# Antibody Variants Against an ABM Domain-Containing Protein from Actinomycetes

Target sequence: MTFAVVSVHSPRAEHRDAVLDSMQRYSGVARSQPGLVWTGVVDDAGGRFVGIAVWENEDAARRAAPALMAEVGDDPFTTWDEHPIDSLRGLLR

Starting antibody Fv (H: marks the heavy chain and L: the light, each numbered sequentially; unprefixed residues are the target's): VH: EVKLEESGAELVRPGASVTLSCAASGYTFTDYKMHWVKQPPVGGLEWIGTLDPGKGKTAYNQNFKGRATLTADKSSSTAYMELRSLTSEDSAVYYCTRSQSTRRKKSGSGWMDYWGQGTSVTVSS VL: DIQMTQSPSSLSASLGGKVTITCQSSQDVFELLGWYQHKPGKGPRLLIHYAYVLQPDIPSRFSGSGSGRDYSFSISNLEPEDTATYYCLQRFDDSRTFGAGTKLELK

Computed backbone of the complex, before any changes:
Amino acid sequence: MTFAVVSVHSPRAEHRDAVLDSMQRYSGVARSQPGLVWTGVVDDAGGRFVGIAVWENEDAARRAAPALMAEVGDDPFTTWDEHPIDSLRGLLR
Amino acid sequence: EVKLEESGAELVRPGASVTLSCAASGYTFTDYKMHWVKQPPVGGLEWIGTLDPGKGKTAYNQNFKGRATLTADKSSSTAYMELRSLTSEDSAVYYCTRSQSTRRKKSGSGWMDYWGQGTSVTVSS
Amino acid sequence: DIQMTQSPSSLSASLGGKVTITCQSSQDVFELLGWYQHKPGKGPRLLIHYAYVLQPDIPSRFSGSGSGRDYSFSISNLEPEDTATYYCLQRFDDSRTFGAGTKLELK
């Protein structure tokens, strides 16, 4: 059963480009990982970015996660975002 | 063989400053970030800050901002931590430790994977 | 600042047994949490990165799990060499926070 990983960023105006770059680097690494179905970034009209990655199953998402977070985990999101990253992970029905 | 050789024990007075050094060998110095960590006599480990010697960027624990300064000398592959306005609360063992910061990132990148043996600092009046 | 609450502060356990240590973060750290072993007179040693990935040369009797804000670390088939203090470390963002540590003693 496919598995979705969703993250919501609330970038401060002066850091929107940095947040988007981080999310695009994440997507780039995801595309090289076995089991990715689809990934993209939604630009919500309210100034948020929503990252979505869909995996063939939960195990594929778990196997990819360490490399994905190695790419972006040092990024200073607490400086860049107004709020902590909101995330949801689960089966896609 | 990777080595992080830390400077020797320090005995200092309250109000003074101290500069600790961490000489790195056995790897490409600018491929790794250098971190400093405090171990007080009572209590657990406390991260002080991180320096990226390749990019010159620093990050500090708020508890040490304004009192700690991290620098590096790339020609000697040596990292430094200056700690100012010392009090007895600063008596501790101080470690340097590295984490990989190369552009080609893997699962283990970014973790503190090799540690020095620590430098003892004693602040007494 | 991200806070880490590690429990228990100390454990006493028998050889061959199993212990479990927990860490809870004040916010999601996205599995960017590691487990370290610290013995007197030595620098800490990284055992597990990214919540559950074992470092090379670390025996499989060490394990980690968790997500979000809640993380666990276990040692099974306890050996005398496992006497140490254990710390979790979060590394989300450009900050680092250790748990307060758990002192493990074997009988």

Computation, not experiment, underlies every structure and every effect on binding reported here.

## 1. H:K33V and L:Y50Q

The H:K33V, L:Y50Q variant looked like neither a better nor a worse predicted binder than the starting design, which was retained. In CDR-H1, H:Val33 gave up the lysine's salt bridge to Asp74. In CDR-L2, L:Tyr50 had covered the helical residues Ala65, Pro66 and Met69, whereas glutamine reached only Pro66. New light-chain contacts with Pro84 and Ser87 may have offset these losses.

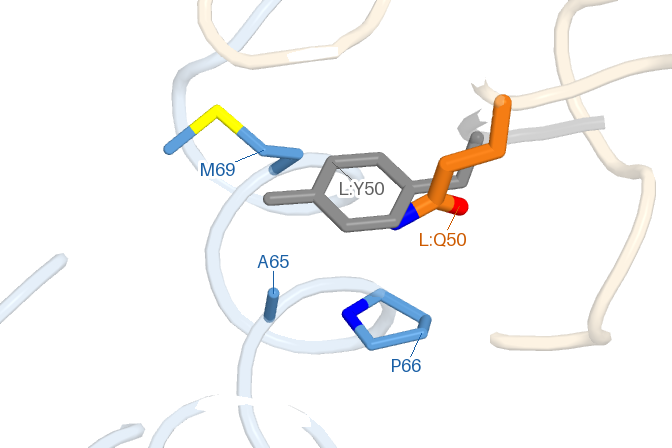
L:Y50Q beside Ala65, Pro66 and Met69, with the old side chain gray, the new one orange and target residues blue. Throughout, dashed lines are the polar contacts of just the one model drawn; the discussion ignores those that don't recur across predictions.

## 2. H:K105R, L:Y50F and L:D93L

With H:K105R, L:Y50F and L:D93L introduced, the predicted affinity fell. H:Arg105 in CDR-H3 added a salt bridge to Glu71, but L:Phe50 kept only Pro66. In CDR-L3, L:Asp93 had hydrogen-bonded to Gly73 and Thr78; leucine lay against Met69 and Ile85 instead. The whole binder shifted, obscuring each replacement's part.

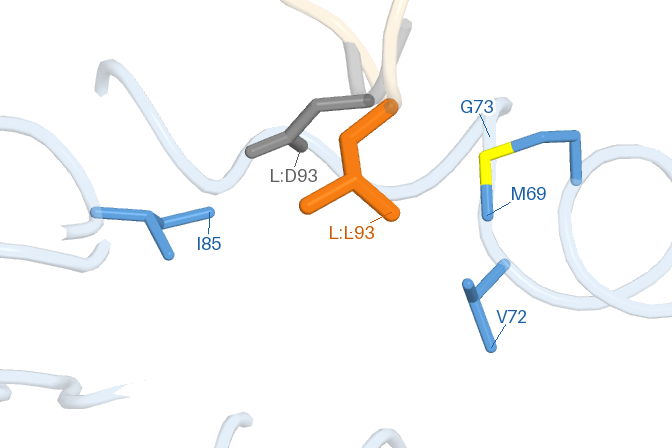
L:D93L near Met69, Gly73 and Ile85, with the old binder laid onto the new pose.

## 3. L:F30H and L:F92V

In the L:F30H, L:F92V variant, the modelled bond with the target was far weaker than in the starting design. Both phenylalanines had rested on Ile85, with L:Phe92 also reaching Phe77. The variant could not be placed reliably, so its contacts were unknown. A more polar ring and a smaller side chain plausibly covered this hydrophobic patch poorly.

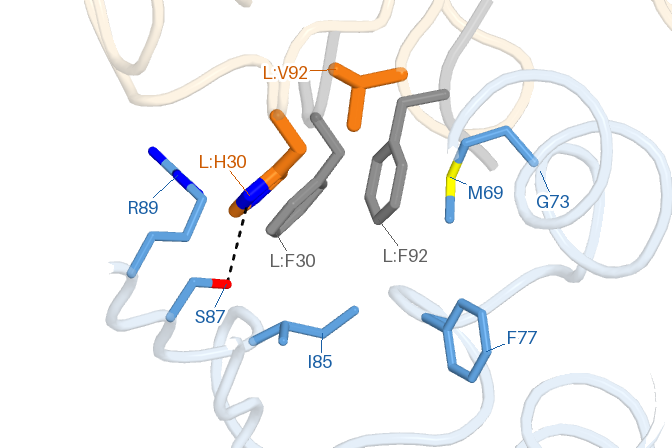
L:F30H and L:F92V with Met69, Phe77 and Ile85.

## 4. L:F30W and L:Y52R

The L:F30W, L:Y52R variant looked like a worse predicted binder than the starting design. The larger L:Trp30 in CDR-L1 left Ile85 for Val5 and Arg89. L:Tyr52 in CDR-L2 had lain against Arg62 and hydrogen-bonded to its backbone; arginine brought a second positive charge close to it. Either repulsion or the displaced ring could have been responsible.

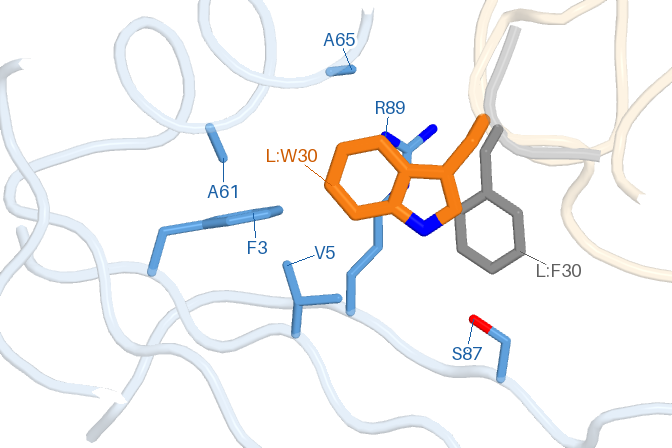
L:F30W near Val5 and Arg89, with the old binder laid onto the new pose.

## 5. L:L32K

With L:L32K introduced, the computed affinity fell sharply. Like the leucine, this CDR-L1 lysine lay against Met69 and Gly73, and it added a hydrogen bond to the Met69 backbone and a salt bridge to Asp74. However, H:Lys33 lost its own bridge to Asp74. The new charge probably displaced an existing partner while shedding water in a site better suited to hydrocarbon.

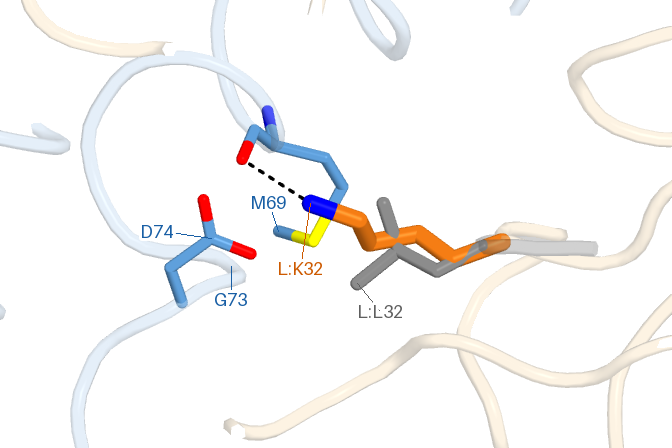
L:L32K with Met69, Gly73 and Asp74.

## 6. H:T102S and H:S107I

In the H:T102S, H:S107I variant, the predicted bond was stronger than in the starting design, and both CDR-H3 replacements were carried forward. H:Ser102 grazed Asp74, where threonine had made no lasting contact. H:Ser107 had only brushed Pro66, whereas isoleucine settled onto Pro66 and Ala67. Covering this nonpolar helix surface was a plausible benefit, though neither replacement was tried alone.

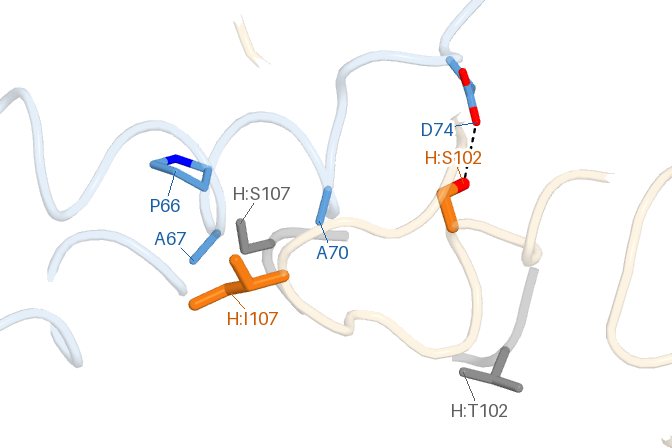
H:S107I and H:T102S with Pro66, Ala67 and Asp74.

## 7. H:K33R, L:L32I and L:R96K

The H:K33R, L:L32I, L:R96K variant looked like a much worse predicted binder than the best design so far. Both exchanged basic residues kept their bridges to Asp74, but the β-branched L:Ile32 lost Gly73. The binder shifted, and H:Ile107 left Pro66 and Ala67. Preserving charge and hydrophobicity had apparently failed to preserve the fit.

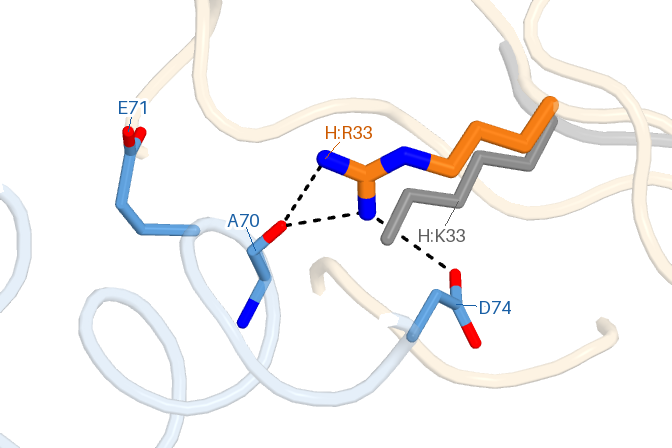
H:K33R near Ala70 and Asp74, with the old binder laid onto the new pose.

## 8. H:K33R and H:K105H

With H:K33R and H:K105H introduced, the modelled affinity held steady, and neither was kept. H:Arg33 maintained the bridge to Asp74, while H:His105 traded the lysine's bridge to Glu71 for contact with Val29. This tolerance suggested that H:K33R alone had not caused the previous variant's decline.

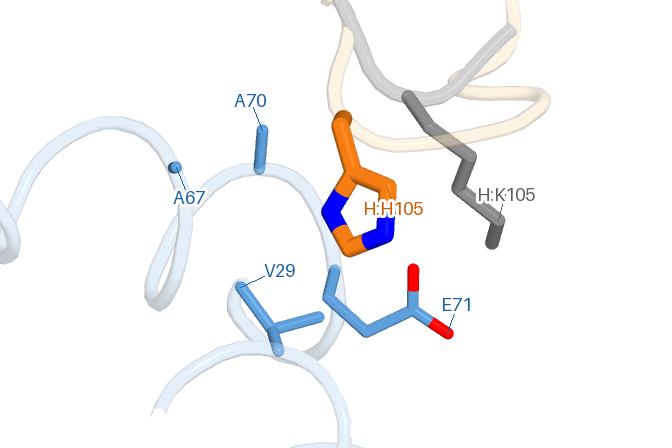
H:K105H with Val29, Ala70 and Glu71.

## 9. L:Y52F

In the L:Y52F variant, the predicted bond was far stronger than in the best design so far, and the replacement was carried forward. Removing the hydroxyl sacrificed a hydrogen bond to the Arg62 backbone, but the ring now lay against both Arg62 and Pro66. Aromatic faces pair well with proline rings and arginine side chains, so the hydroxyl may have held the ring in a less favorable position.

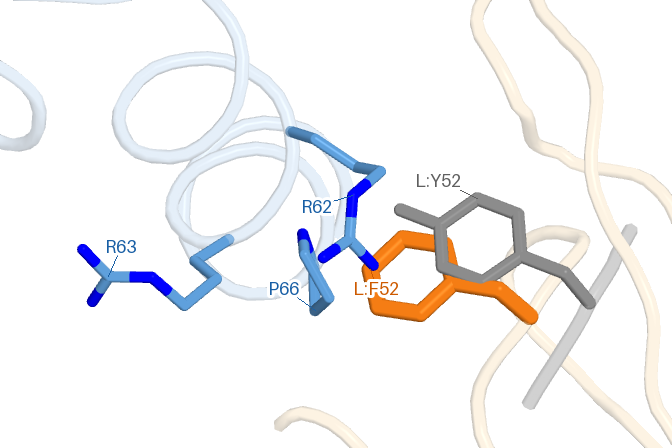
L:Y52F with Arg62, Arg63 and Pro66.

## 10. H:G108L

The H:G108L variant looked about equal in predicted binding to the best design so far and was not kept. Neither glycine nor leucine at this CDR-H3 position had a stable target contact. Nearby, H:Lys106 gained a bridge to Glu71 while H:Ser102 lost a hydrogen bond to Asp74, changes that may have cancelled.

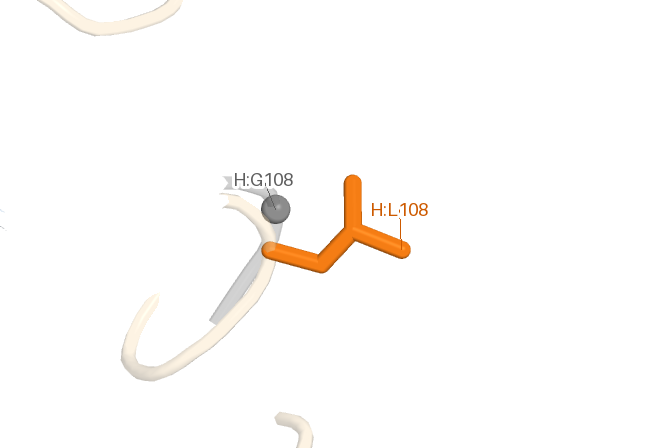
H:G108L, with no target residue close enough to be drawn.

## 11. H:K55D and H:Q100R

With H:K55D and H:Q100R introduced, the computed affinity was essentially unchanged, and neither was kept. These CDR-H2 and CDR-H3 positions had no persistent target contact before or after, which probably explained why altering their charges mattered so little.

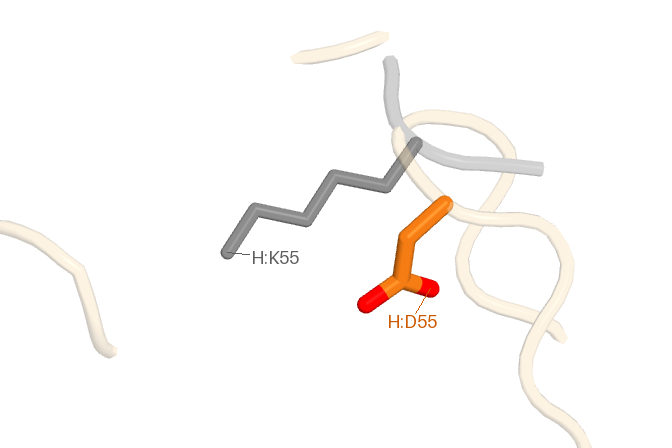
H:K55D, with no target residue close enough to be drawn.

## 12. H:P53E, L:E31Y and L:F52L

In the H:P53E, L:E31Y, L:F52L variant, the predicted bond was about as strong as in the best design so far, which was retained. H:Glu53, like the proline, did not engage the target. In CDR-L1, L:Tyr31 exchanged the glutamate's bridge to Arg89 for packing against Arg62 and Ala65, while L:Leu52 kept Arg62 but lost Pro66. A gain at one position may have masked a loss at the other.

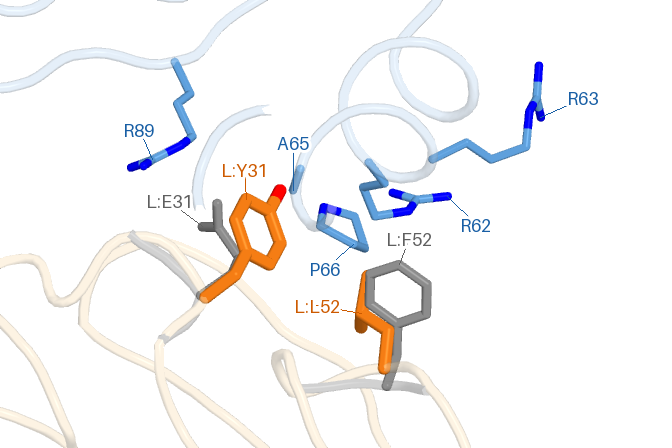
L:E31Y and L:F52L with Arg62, Ala65, Pro66 and Arg89.

## 13. L:D28T, L:Y50I and L:F52W

The L:D28T, L:Y50I, L:F52W variant looked like a far worse predicted binder than the best design so far. L:Asp28 in CDR-L1 had hydrogen-bonded to Ser87 and paired with Arg89 on a target strand; threonine did neither. L:Ile50 traded Pro66 for Ala65, and L:Trp52 extended to Arg63. Lost polar bonds or poorer fit along the helix could have outweighed that added reach.

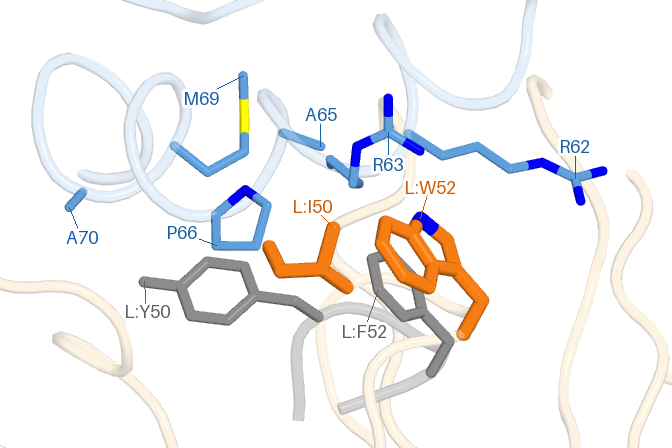
L:F52W and L:Y50I with Arg62, Arg63, Ala65, Pro66 and Met69.

## 14. L:E31Y, L:D93A and L:D94E

With L:E31Y, L:D93A and L:D94E introduced, the predicted affinity rose, and all three were carried forward. L:Tyr31 again left Arg89 for Arg62 and Ala65, and neighboring L:Phe30 gained Met69. L:Ala93 abandoned the aspartate's hydrogen bonds to Gly73 and Thr78, while neither residue at L:94 engaged the target. Better helix packing may have helped, as may removing a negative charge near the acidic loop containing Asp74.

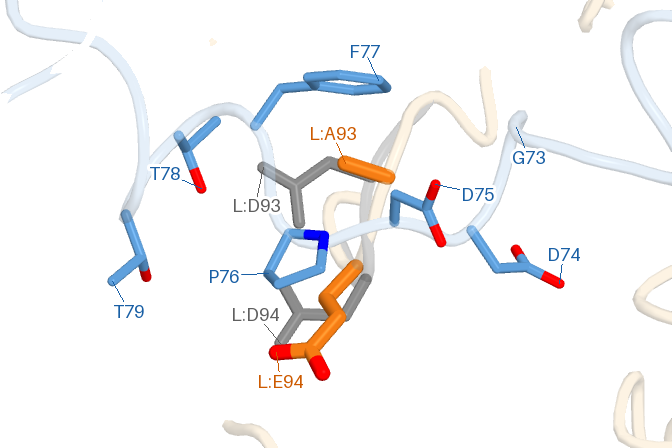
L:D93A and L:D94E with Gly73, Asp74, Pro76 and Thr78.

## 15. L:Q27L and L:D28L

In the L:Q27L, L:D28L variant, the modelled bond matched that of the best design so far, and neither replacement was kept. L:Leu27 touched Pro84 as glutamine had. L:Leu28 replaced the aspartate's polar bonds with packing against Asp86 and Ser87, while L:Tyr31 picked up a hydrogen bond to Arg89. The bridge from L:Asp28 thus seemed replaceable when other contacts compensated.

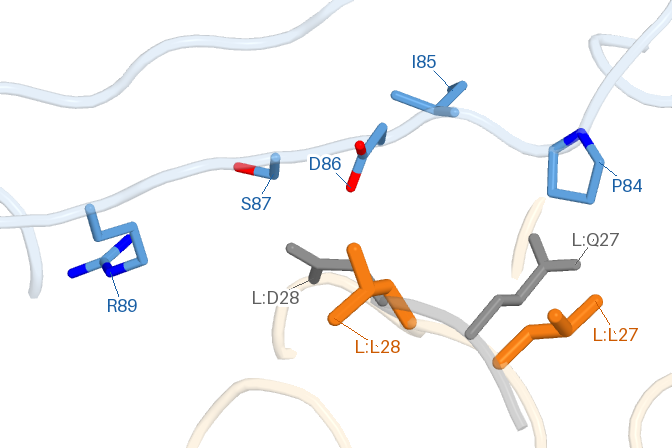
L:D28L and L:Q27L with Pro84, Asp86, Ser87 and Arg89.

## 16. L:L32Y

The L:L32Y variant looked like a worse predicted binder than the best design so far. Tyrosine kept Met69 and Gly73 and added a hydrogen bond to the Met69 backbone. However, L:Tyr31 lost Arg62, and L:Arg91 lost its bridge to Asp74 as H:Lys33 regained one. Like lysine, this longer, polar-tipped side chain apparently disturbed neighbors that leucine accommodated.

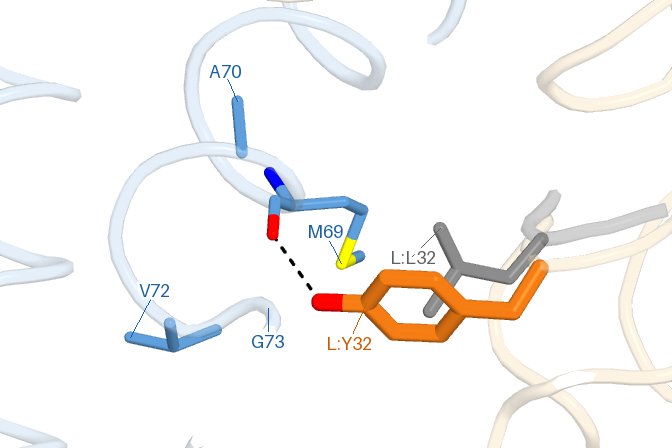
L:L32Y with Met69, Ala70 and Gly73.

## 17. L:Y50F, L:F52P and L:V53I

With L:Y50F, L:F52P and L:V53I introduced, the computed affinity dropped steeply. L:Phe50 preserved the contacts with Pro66 and Met69, and L:Ile53 reached Pro66 more fully than valine had. L:Pro52, however, lost Pro66 and scarcely reached Arg62. Losing the aromatic ring, perhaps with added backbone strain in CDR-L2, was the likeliest cause, though it was not isolated.

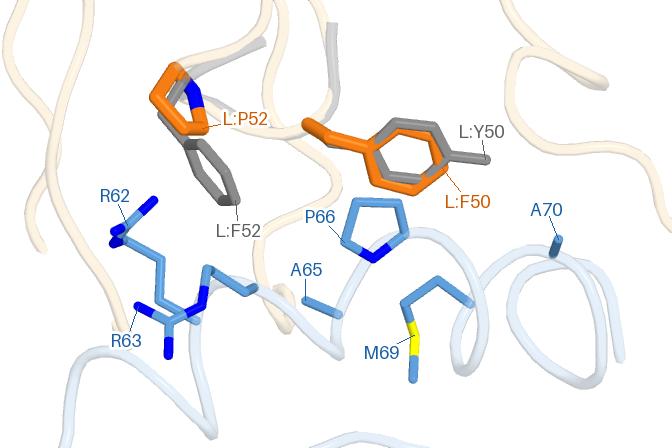
L:Y50F and L:F52P with Arg62, Pro66 and Met69.

## 18. L:Y31Q and L:Y50L

In the L:Y31Q, L:Y50L variant, the predicted bond was weaker than in the best design so far. L:Leu50 kept Pro66 and Met69 and added Ala65. L:Gln31 lost Arg62 and only skimmed Ala65, and L:Phe30 lost Met69. This was consistent with a useful ring at L:31, although the leucine may also have contributed.

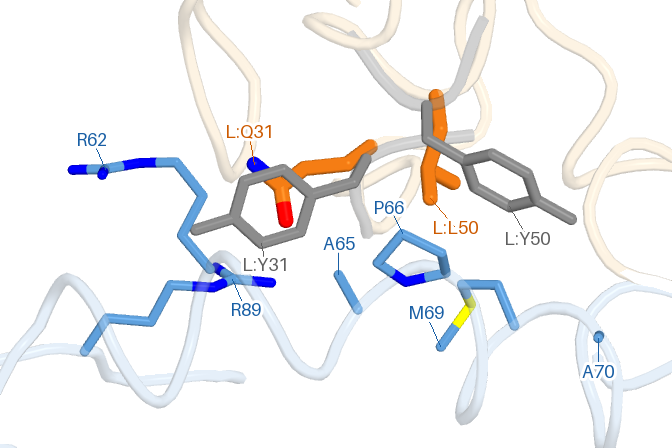
L:Y50L and L:Y31Q with Arg62, Ala65, Pro66 and Met69.

## The resulting design and what the target favored

Variant 14 was the best overall, with far stronger predicted binding than the starting design and a confidently modelled interface. It carried H:T102S, H:S107I, L:E31Y, L:Y52F, L:D93A and L:D94E.

Final sequence: VH: EVKLEESGAELVRPGASVTLSCAASGYTFTDYKMHWVKQPPVGGLEWIGTLDPGKGKTAYNQNFKGRATLTADKSSSTAYMELRSLTSEDSAVYYCTRSQSSRRKKIGSGWMDYWGQGTSVTVSS VL: DIQMTQSPSSLSASLGGKVTITCQSSQDVFYLLGWYQHKPGKGPRLLIHYAFVLQPDIPSRFSGSGSGRDYSFSISNLEPEDTATYYCLQRFAESRTFGAGTKLELK

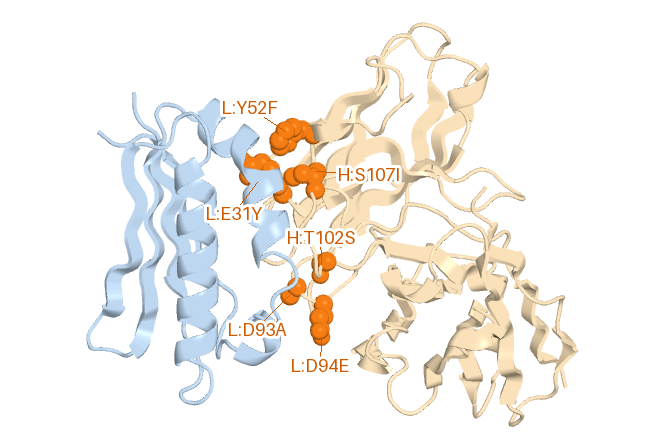
The final complex, with the target pale blue, the binder pale orange and side chains that differ from the start as orange spheres.

The predictions favored close, largely nonpolar coverage of the helix from Arg62 to Met69. The clearest preference was phenylalanine at L:52, against Arg62 and Pro66, supported by tyrosines at L:31 and L:50 and isoleucine at H:107. Leucine suited L:32, against Met69 and Gly73, and phenylalanines at L:30 and L:92 covered Ile85 and its surroundings.

Polar contacts complemented this packing: L:Arg91 and H:Ser102 met Asp74, H:Lys105 met Glu71, and L:Asp28 met Ser87 and Arg89, although the last two positions tolerated change.

The predictions argued against long, polar-tipped residues at L:32 and, less directly, against a positive charge beside Arg62, proline at L:52, or shrinking the rings on Ile85 together. Extra hydrogen bonds and salt bridges did not compensate for a disturbed fit, and variants altered only at noncontacting positions offered no predicted gain.